# Substitutions in a nanobody against a CENP-V/GFA domain protein

The target is a CENP-V/GFA domain-containing protein from Pseudomonadota.

Target sequence: MNMYTGSCLCGGVAFEIDGELEPIQVCHCQQCRKAQGTALVTNIPVETTQLRWVRGEDLLKGYESTPGKQRVFCRECGSPVLSRLESLPGVVRIRAGLLNEALVTRPAFHFYVDSACNWWSIDDDLPQYPAGRS

Starting nanobody: DVQLQASGGGSVQAGGSLRLSCVASQNDEPAYLMGWYRQVPGSQRERVALITETRIEYAGSVEGRFTISRDNAKNSIYLQMNNLKPEDSAVYYCRAIFPFIYWGQGTQVTVSS

This is the structural model for those sequences.
């Protein structure tokens, strides 16, 4: 079965993803850490043609963290949901932690590791990309 | 901007070989993940092969016959397709992740019996 469901903490936002999921991306950048209050963030890029809002699309609020990039969350409970680029409206990056089913997909790489926190360490053998050196 | 251009498609008899290539037209940064997909009319795109810096994966239907490879100096990936079968006929697309998804234009592969 290639149908996945997800929801925010309060359940007010709910969505479905139809089809195979891309490999999970592990982001260590400071914006991700601040936006979610975590050591890292796990994201899955999803084409908007795969994504259907079941409930609560009107509860979504965006924060423009850099020009042309929005971090979208449920305004009722604060759960981060996705990020999107204005220049690429057909793709979003969903926060993997919102998915309800057991996943077949797995992490593929870490990026922005130069910004990683010092209290959590990577102990897998996945590629690590420093990124964000400018 | 990320731009991907796929080439190398064409017509070949069953049992033949083709080599597809895809060039990224972005600065010297490699994609985190690249791959080849294919689509026949009326069907969804199917993953054929995927490559990261450390891993390669193939669909079961092409394993042993297709080889994906990467040339970072040219920002390119390739798909060597050997022992081609009529069911391999499709439009082939390359795809890159930066970390959003970017698709190349397709290239037609036609395998006649």
């Amino acid at each position: 079965m290639n149908m996945y469901t997800g929801s925010c903490l309060c359940g007010g936002v709910a969505f479905e993803i139809d089809g195979e999921l891309e490999p999970i991306q592990v982001c260590h950048c400071q914006q991700c850490r601040k936006a979610q209050g975590t050591a890292l963030v796990t994201n899955i890029p999803v084409e908007t043609t795969q994504l259907r809002w079941v409930r609560g699309e009107d509860l979504l609020k965006g924060y423009e963290s850099t020009p042309g990039k929005q971090r979208v969350f449920c305004r009722e409970c604060g759960s981060p949901v996705l990020s999107r680029l204005e220049s690429l409206p057909g793709v979003v990056r969903i926060r993997a932690g919102l998915l309800n089913e057991a996943l077949v997909t797995r992490p593929a790489f870490h990026f922005y590791v130069d910004s990683a926190c010092n209290w959590w360490s990577i102990d897998d053998d996945l590629p690590q990309y420093p990124a964000g050196r400018s | 901007d990320v731009q991907l251009q796929a080439s190398g498609g064409g017509s070949v008899q069953a049992g033949g070989s083709l080599r597809l290539s895809c060039v990224a037209s972005q600065n010297d940064e490699p994609a985190y993940l690249m791959g080849w997909y294919r689509q026949v009319p009326g069907s969804q795109r199917e993953r054929v092969a995927l490559i990261t810096e450390t891993r390669i994966e193939y669909a079961g239907s092409v394993e042993g016959r297709f080889t994906i490879s990467r040339d970072n100096a040219k920002n390119s990936i390739y798909l060597q397709m050997n022992n081609l079968k009529p069911e391999d006929s499709a439009v082939y697309y390359c795809r890159a992740i930066f970390p959003f998804i970017y698709w190349g234009q397709g290239t037609q592969v036609t395998v006649s019996s």

All structures and effects described here are computed, and none is measured.

## Leu33Val

Leu33, in the binder's CDR1, rests against target Pro23. Relative to the starting design, Leu33Val is predicted to strongly favor complex formation. Valine keeps Pro23 and adds target Phe109, while binder Gln26 and Ile97 gain contacts. The shorter side chain may let the surfaces settle closer. This variant becomes the template, the design on which further substitutions are made.

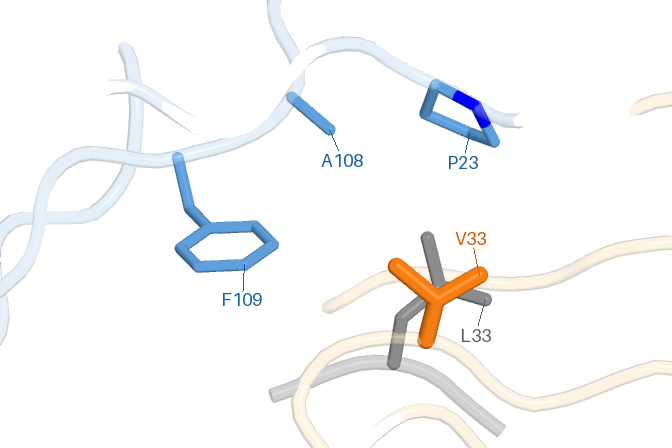
Leu33Val beside target Pro23, Ala108 and Phe109, with the old side chain gray, the new one orange and target residues blue. Each close-up shows one of several predicted models, with close polar atoms joined by dashes; a bond that most other predictions lack is treated as absent in the text.

## Tyr102Lys

Tyr102, in CDR3, lies against target Leu88. With Tyr102Lys, the binder is expected to bind less tightly. Lysine finds no lasting partner, probably because a flexible, charged chain replaces a ring poorly beside leucine. The template keeps Tyr102.

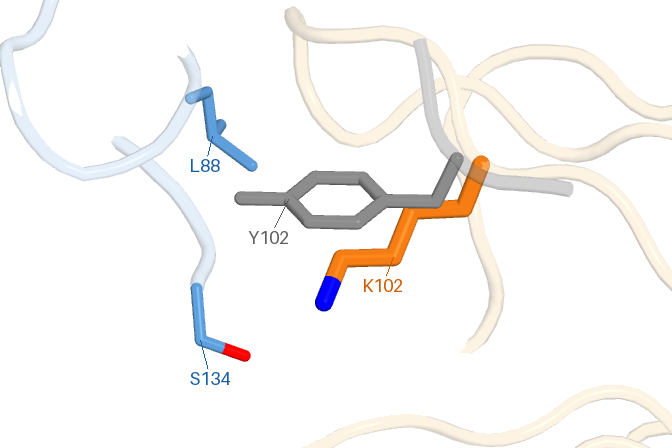
Tyr102Lys with target Leu88 and Ser134.

## Tyr32Asn

Tyr32, in CDR1, touches target Phe109, Phe111, Tyr129 and Arg133, and hydrogen bonds to the Arg133 backbone. The predicted effect of Tyr32Asn on affinity is detrimental. Asparagine retains only Phe109 and appears too small to span this aromatic patch, so tyrosine stays.

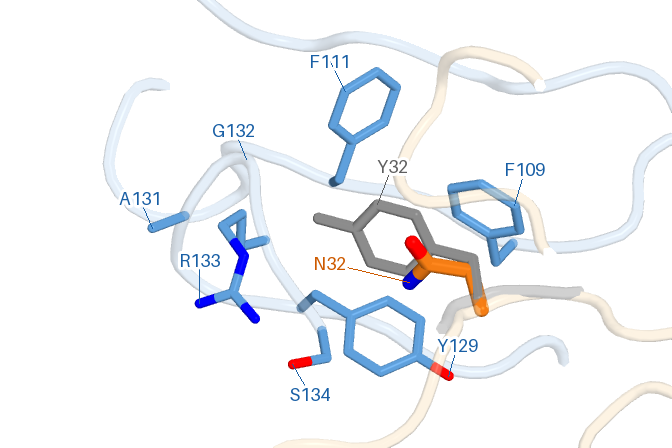
Tyr32Asn with target Phe109, Phe111, Tyr129 and Arg133.

## Pro99Glu

Pro99, in CDR3, contacts target Arg93 and Phe111, and its backbone hydrogen bonds to target Gln25. If Pro99Glu is introduced, the computed verdict for binding is essentially no change. Glutamate keeps these contacts, adding a salt bridge and backbone hydrogen bond to Arg93 and a hydrogen bond to target Tyr112. Binder Gln26 releases target Ser134, which may offset the gains. The substitution is not adopted.

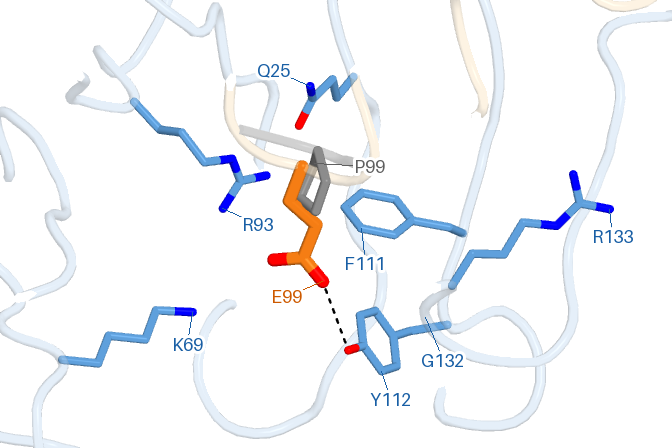
Pro99Glu with target Gln25, Arg93, Phe111 and Tyr112.

## Phe100Gly

Phe100, in CDR3, nestles among target Arg84, Leu85, Leu88, Val91, Val92 and Arg93. Compared with the template, Phe100Gly seems in the model to favor complex formation. Glycine only grazes Leu88 and Val91, but binder Gln44, Arg47 and Arg55 gain contacts with target Met1, Glu20 and Arg106, respectively. Local contacts do not explain the improvement; perhaps removing the ring lets the nanobody reseat. Gly100 joins Val33 in the template.

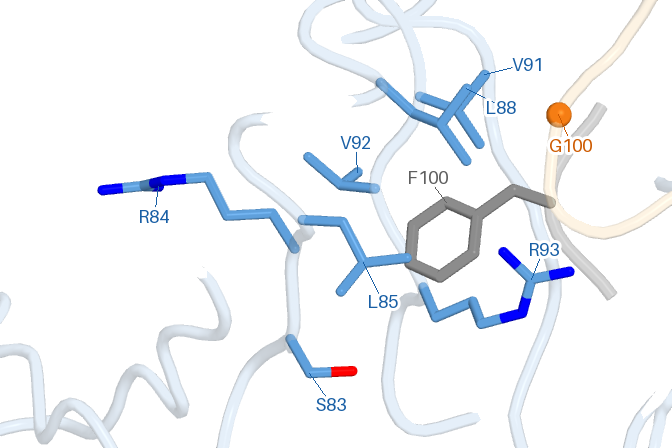
Phe100Gly with target Leu85, Leu88, Val91 and Arg93.

## Ile101Leu

Ile101, in CDR3, sits against target Pro45, Glu47 and Val91. With Ile101Leu, weaker binding is expected. Leucine loses Glu47, suggesting that the position of the branch matters even at equal size. Isoleucine stays.

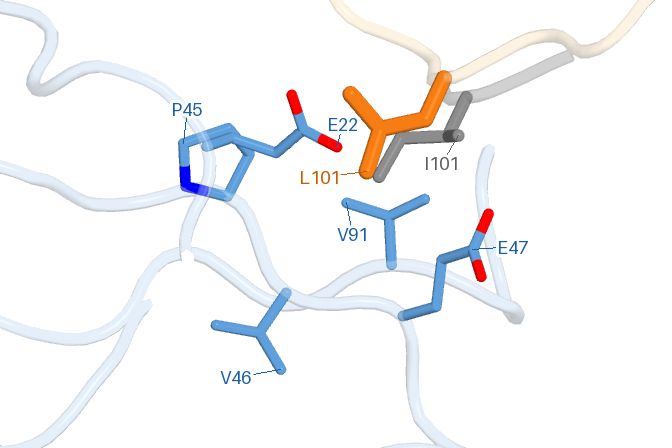
Ile101Leu with target Pro45, Glu47 and Val91.

## Ala31Pro

Ala31, in CDR1, only brushes target Arg133. The modelled effect of Ala31Pro on affinity is strongly detrimental. Proline's backbone gains a hydrogen bond to Arg133, but binder Gln44, Arg47 and Arg55 lose contacts. Its rigid ring may reshape CDR1 and shift the whole binder. The template keeps alanine.

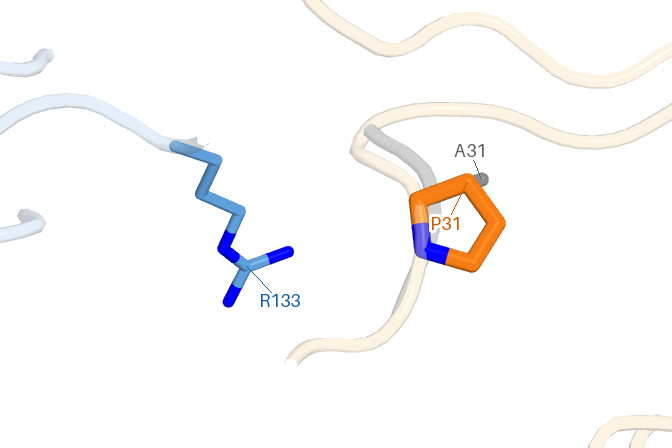
Ala31Pro with target Arg133.

## Tyr32Trp

Binder Tyr32 spans target Phe109, Phe111 and Tyr129 and bonds to the Arg133 backbone. If Tyr32Trp is introduced, the prediction is impaired binding. Tryptophan touches target Gln25, Phe109 and Arg133, but gives up Phe111, Tyr129 and the hydrogen bond. Since both smaller and larger replacements fall short, tyrosine's shape and hydroxyl probably matter, and it is retained.

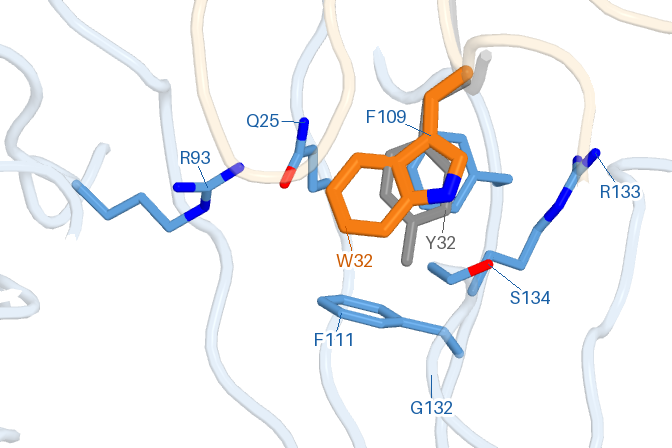
Tyr32Trp with target Gln25, Phe109, Phe111 and Arg133.

## Glu53Phe

Glu53, in CDR2, leans on target Pro127 and hydrogen bonds to target Tyr129. Relative to the template, Glu53Phe is predicted to strongly disfavor complex formation. Phenylalanine touches both residues but cannot make the hydrogen bond, and binder Tyr32 loses part of its hold. Nonpolar contact seems a poor exchange for that bond, so glutamate stays.

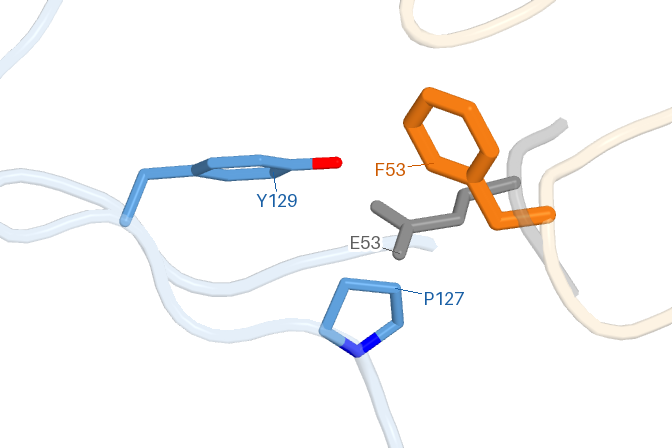
Glu53Phe with target Pro127 and Tyr129.

## Phe98Pro

Phe98, in CDR3, hydrogen bonds through its backbone to target Arg93. With Phe98Pro, the binder is expected to bind far less tightly. Proline loses that bond and meets target Phe109 and Arg133 instead, while binder Tyr32 loses contacts. Proline restricts the backbone and lacks an amide hydrogen, either of which could rearrange the loop. The variant is set aside.

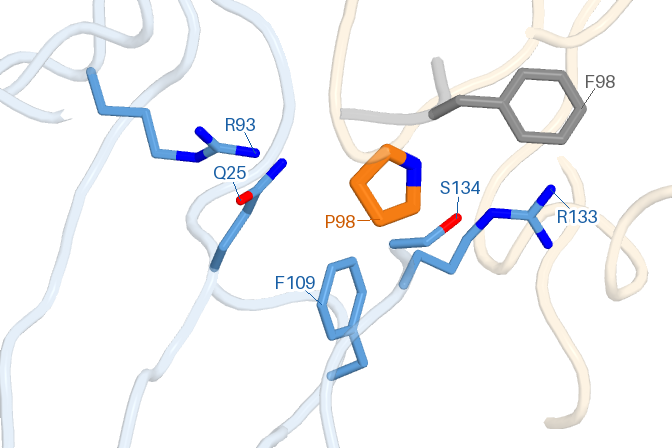
Phe98Pro with target Arg93, Phe109 and Arg133.

## Tyr102Leu

In the current template, binder Tyr102 makes only glancing contact with target Leu88. The computed effect of Tyr102Leu on affinity is strongly detrimental. Leucine, like lysine, has no stable target contact. So small a contact change does not explain so large a loss, though the ring may support CDR3's shape. Tyrosine remains.

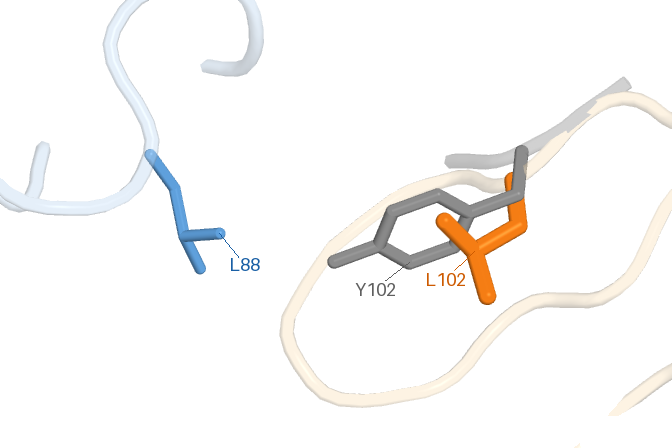
Tyr102Leu with target Leu88.

## Ile101Val

Binder Ile101 bridges target Pro45, Glu47 and Val91. If Ile101Val is introduced, the predicted verdict for binding is impairment. Valine keeps the branching pattern but loses Pro45, probably because it is one carbon shorter. The template is unchanged.

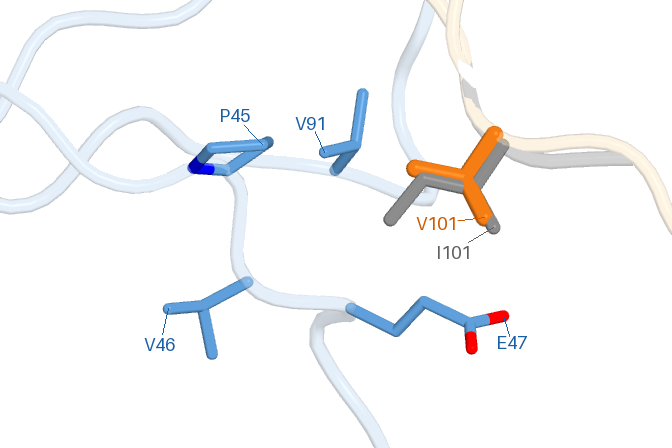
Ile101Val with target Pro45, Glu47 and Val91.

## Glu53Lys

Binder Glu53 touches target Pro127 and can accept a hydrogen bond from the hydroxyl of target Tyr129. Against the template, Glu53Lys seems in the model to greatly disfavor complex formation. Lysine keeps only Pro127. Both replacements tried here lose the Tyr129 bond, which suggests a need for an acceptor. Glutamate is kept.

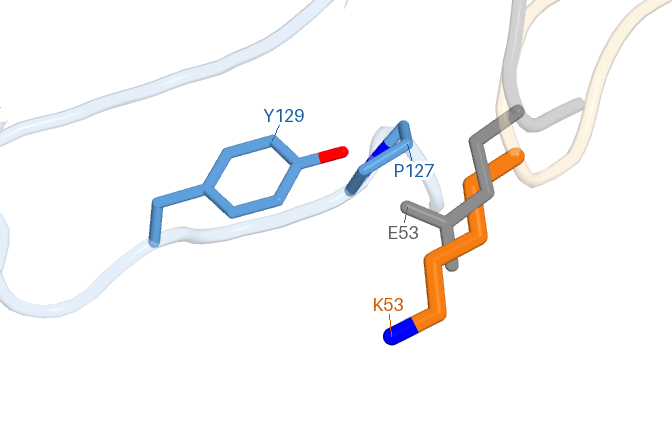
Glu53Lys with target Pro127 and Tyr129.

## Pro99Glu beside Gly100

With glycine as its neighbor, binder Pro99 touches target Arg133 and Ser134, and its backbone bonds to target Arg93. With Pro99Glu, the binder is expected to bind more tightly. Glutamate keeps that bond, forms a salt bridge with Arg93 and makes a backbone-to-backbone hydrogen bond with Arg133. It also reaches target Leu85 and Leu88, which Phe100 once covered.

The same substitution is neutral beside Phe100, so its benefit depends on Gly100, plausibly through added room or flexibility. Glu99 enters the template.

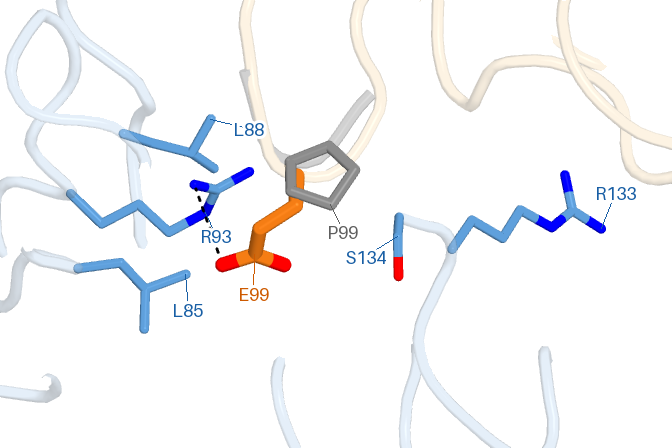
Pro99Glu with target Leu85, Leu88, Arg93 and Arg133.

## Ile101Leu beside Glu99 and Gly100

In the altered CDR3, Ile101 still contacts target Pro45, Glu47 and Val91. The expected effect of Ile101Leu on affinity is detrimental. Leucine again loses Glu47, so the apparent preference for isoleucine's shape survives the nearby change. Ile101 stays.

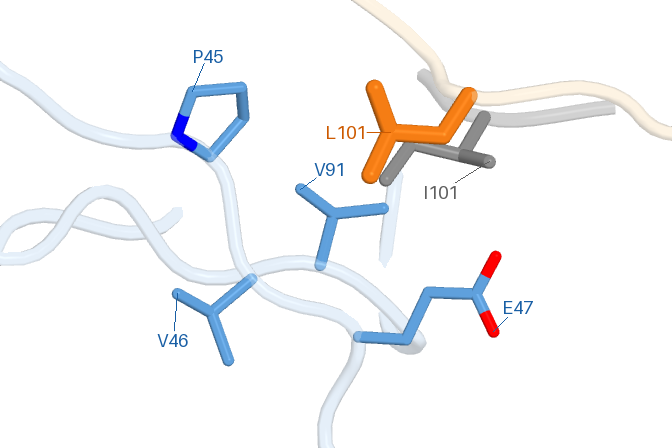
Ile101Leu with target Pro45, Val46, Glu47 and Val91.

## Thr52Ile

Thr52, in CDR2, scarcely reaches target Ala108. If Thr52Ile is introduced, binding is predicted to suffer. Isoleucine settles against target Pro23 and Ala108, but binder Thr54 loses target Pro127 and binder Arg55 loses its bond to target Arg106. The added bulk may displace the rest of CDR2. Threonine is retained.

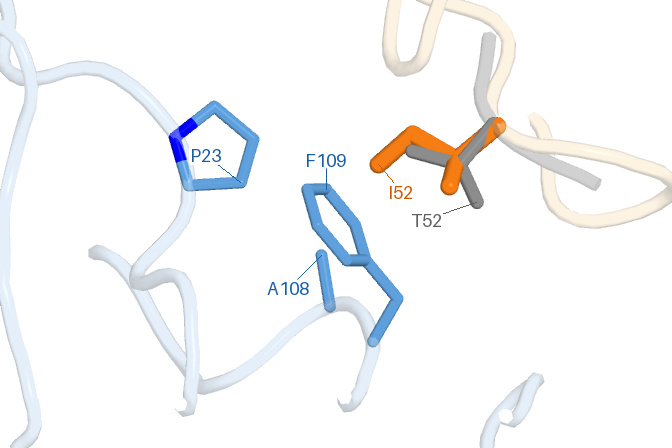
Thr52Ile with target Pro23, Ala108 and Phe109.

## Glu99Ser

Binder Glu99 touches target Leu85 and Leu88, pairs with the charge of Arg93, and bonds through its backbone to Arg93 and Arg133. Relative to the template, Glu99Ser is predicted to leave complex formation about the same. Serine loses the salt bridge and leucine contacts but keeps both backbone bonds, adding a hydrogen bond to the Arg133 backbone and contact with target Ser134. The charge thus appears dispensable, and backbone bonding may be the shared advantage over proline. The template keeps Glu99.

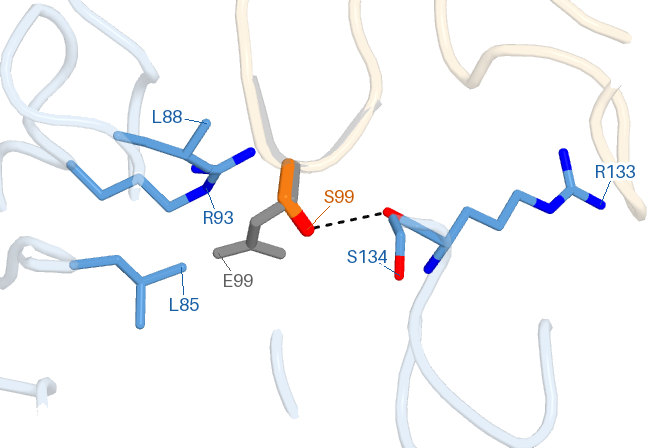
Glu99Ser with target Leu85, Leu88, Arg93, Arg133 and Ser134.

## Leu33Val + Pro99Glu + Phe100Gly

The best design carries Leu33Val + Pro99Glu + Phe100Gly. It is predicted to bind far better than the starting nanobody, and its interface is modelled with confidence.

Final sequence: DVQLQASGGGSVQAGGSLRLSCVASQNDEPAYVMGWYRQVPGSQRERVALITETRIEYAGSVEGRFTISRDNAKNSIYLQMNNLKPEDSAVYYCRAIFEGIYWGQGTQVTVSS

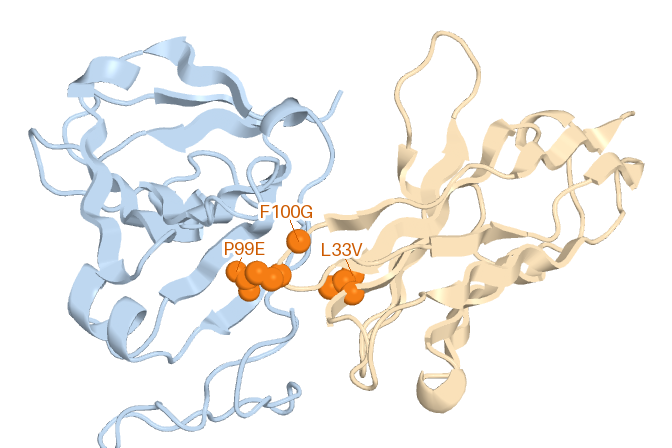
The final complex, with the target pale blue, the binder pale orange and the side chains that differ from the start as orange spheres.

## What the target wants from a binder

The predictions favor tyrosine at binder position 32 against the target's aromatic patch, an acceptor such as glutamate at 53 for target Tyr129, and isoleucine at 101 across target Pro45, Glu47 and Val91. Binder Arg47 and Arg95 form salt bridges with target Glu22, and binder Trp103 bonds to target Glu47, although no variant tests these positions.

Smaller residues are favored at two binder sites, valine at 33 and glycine at 100. With that glycine present, position 99 does well with glutamate or serine, whose backbones bond to target Arg93 and Arg133.

The predictions argue against proline at binder positions 31 and 98, isoleucine at 52, and lysine or leucine in place of Tyr102. A new local contact is a poor bargain here when the CDR1 or CDR2 contacts around the rest of the interface give way.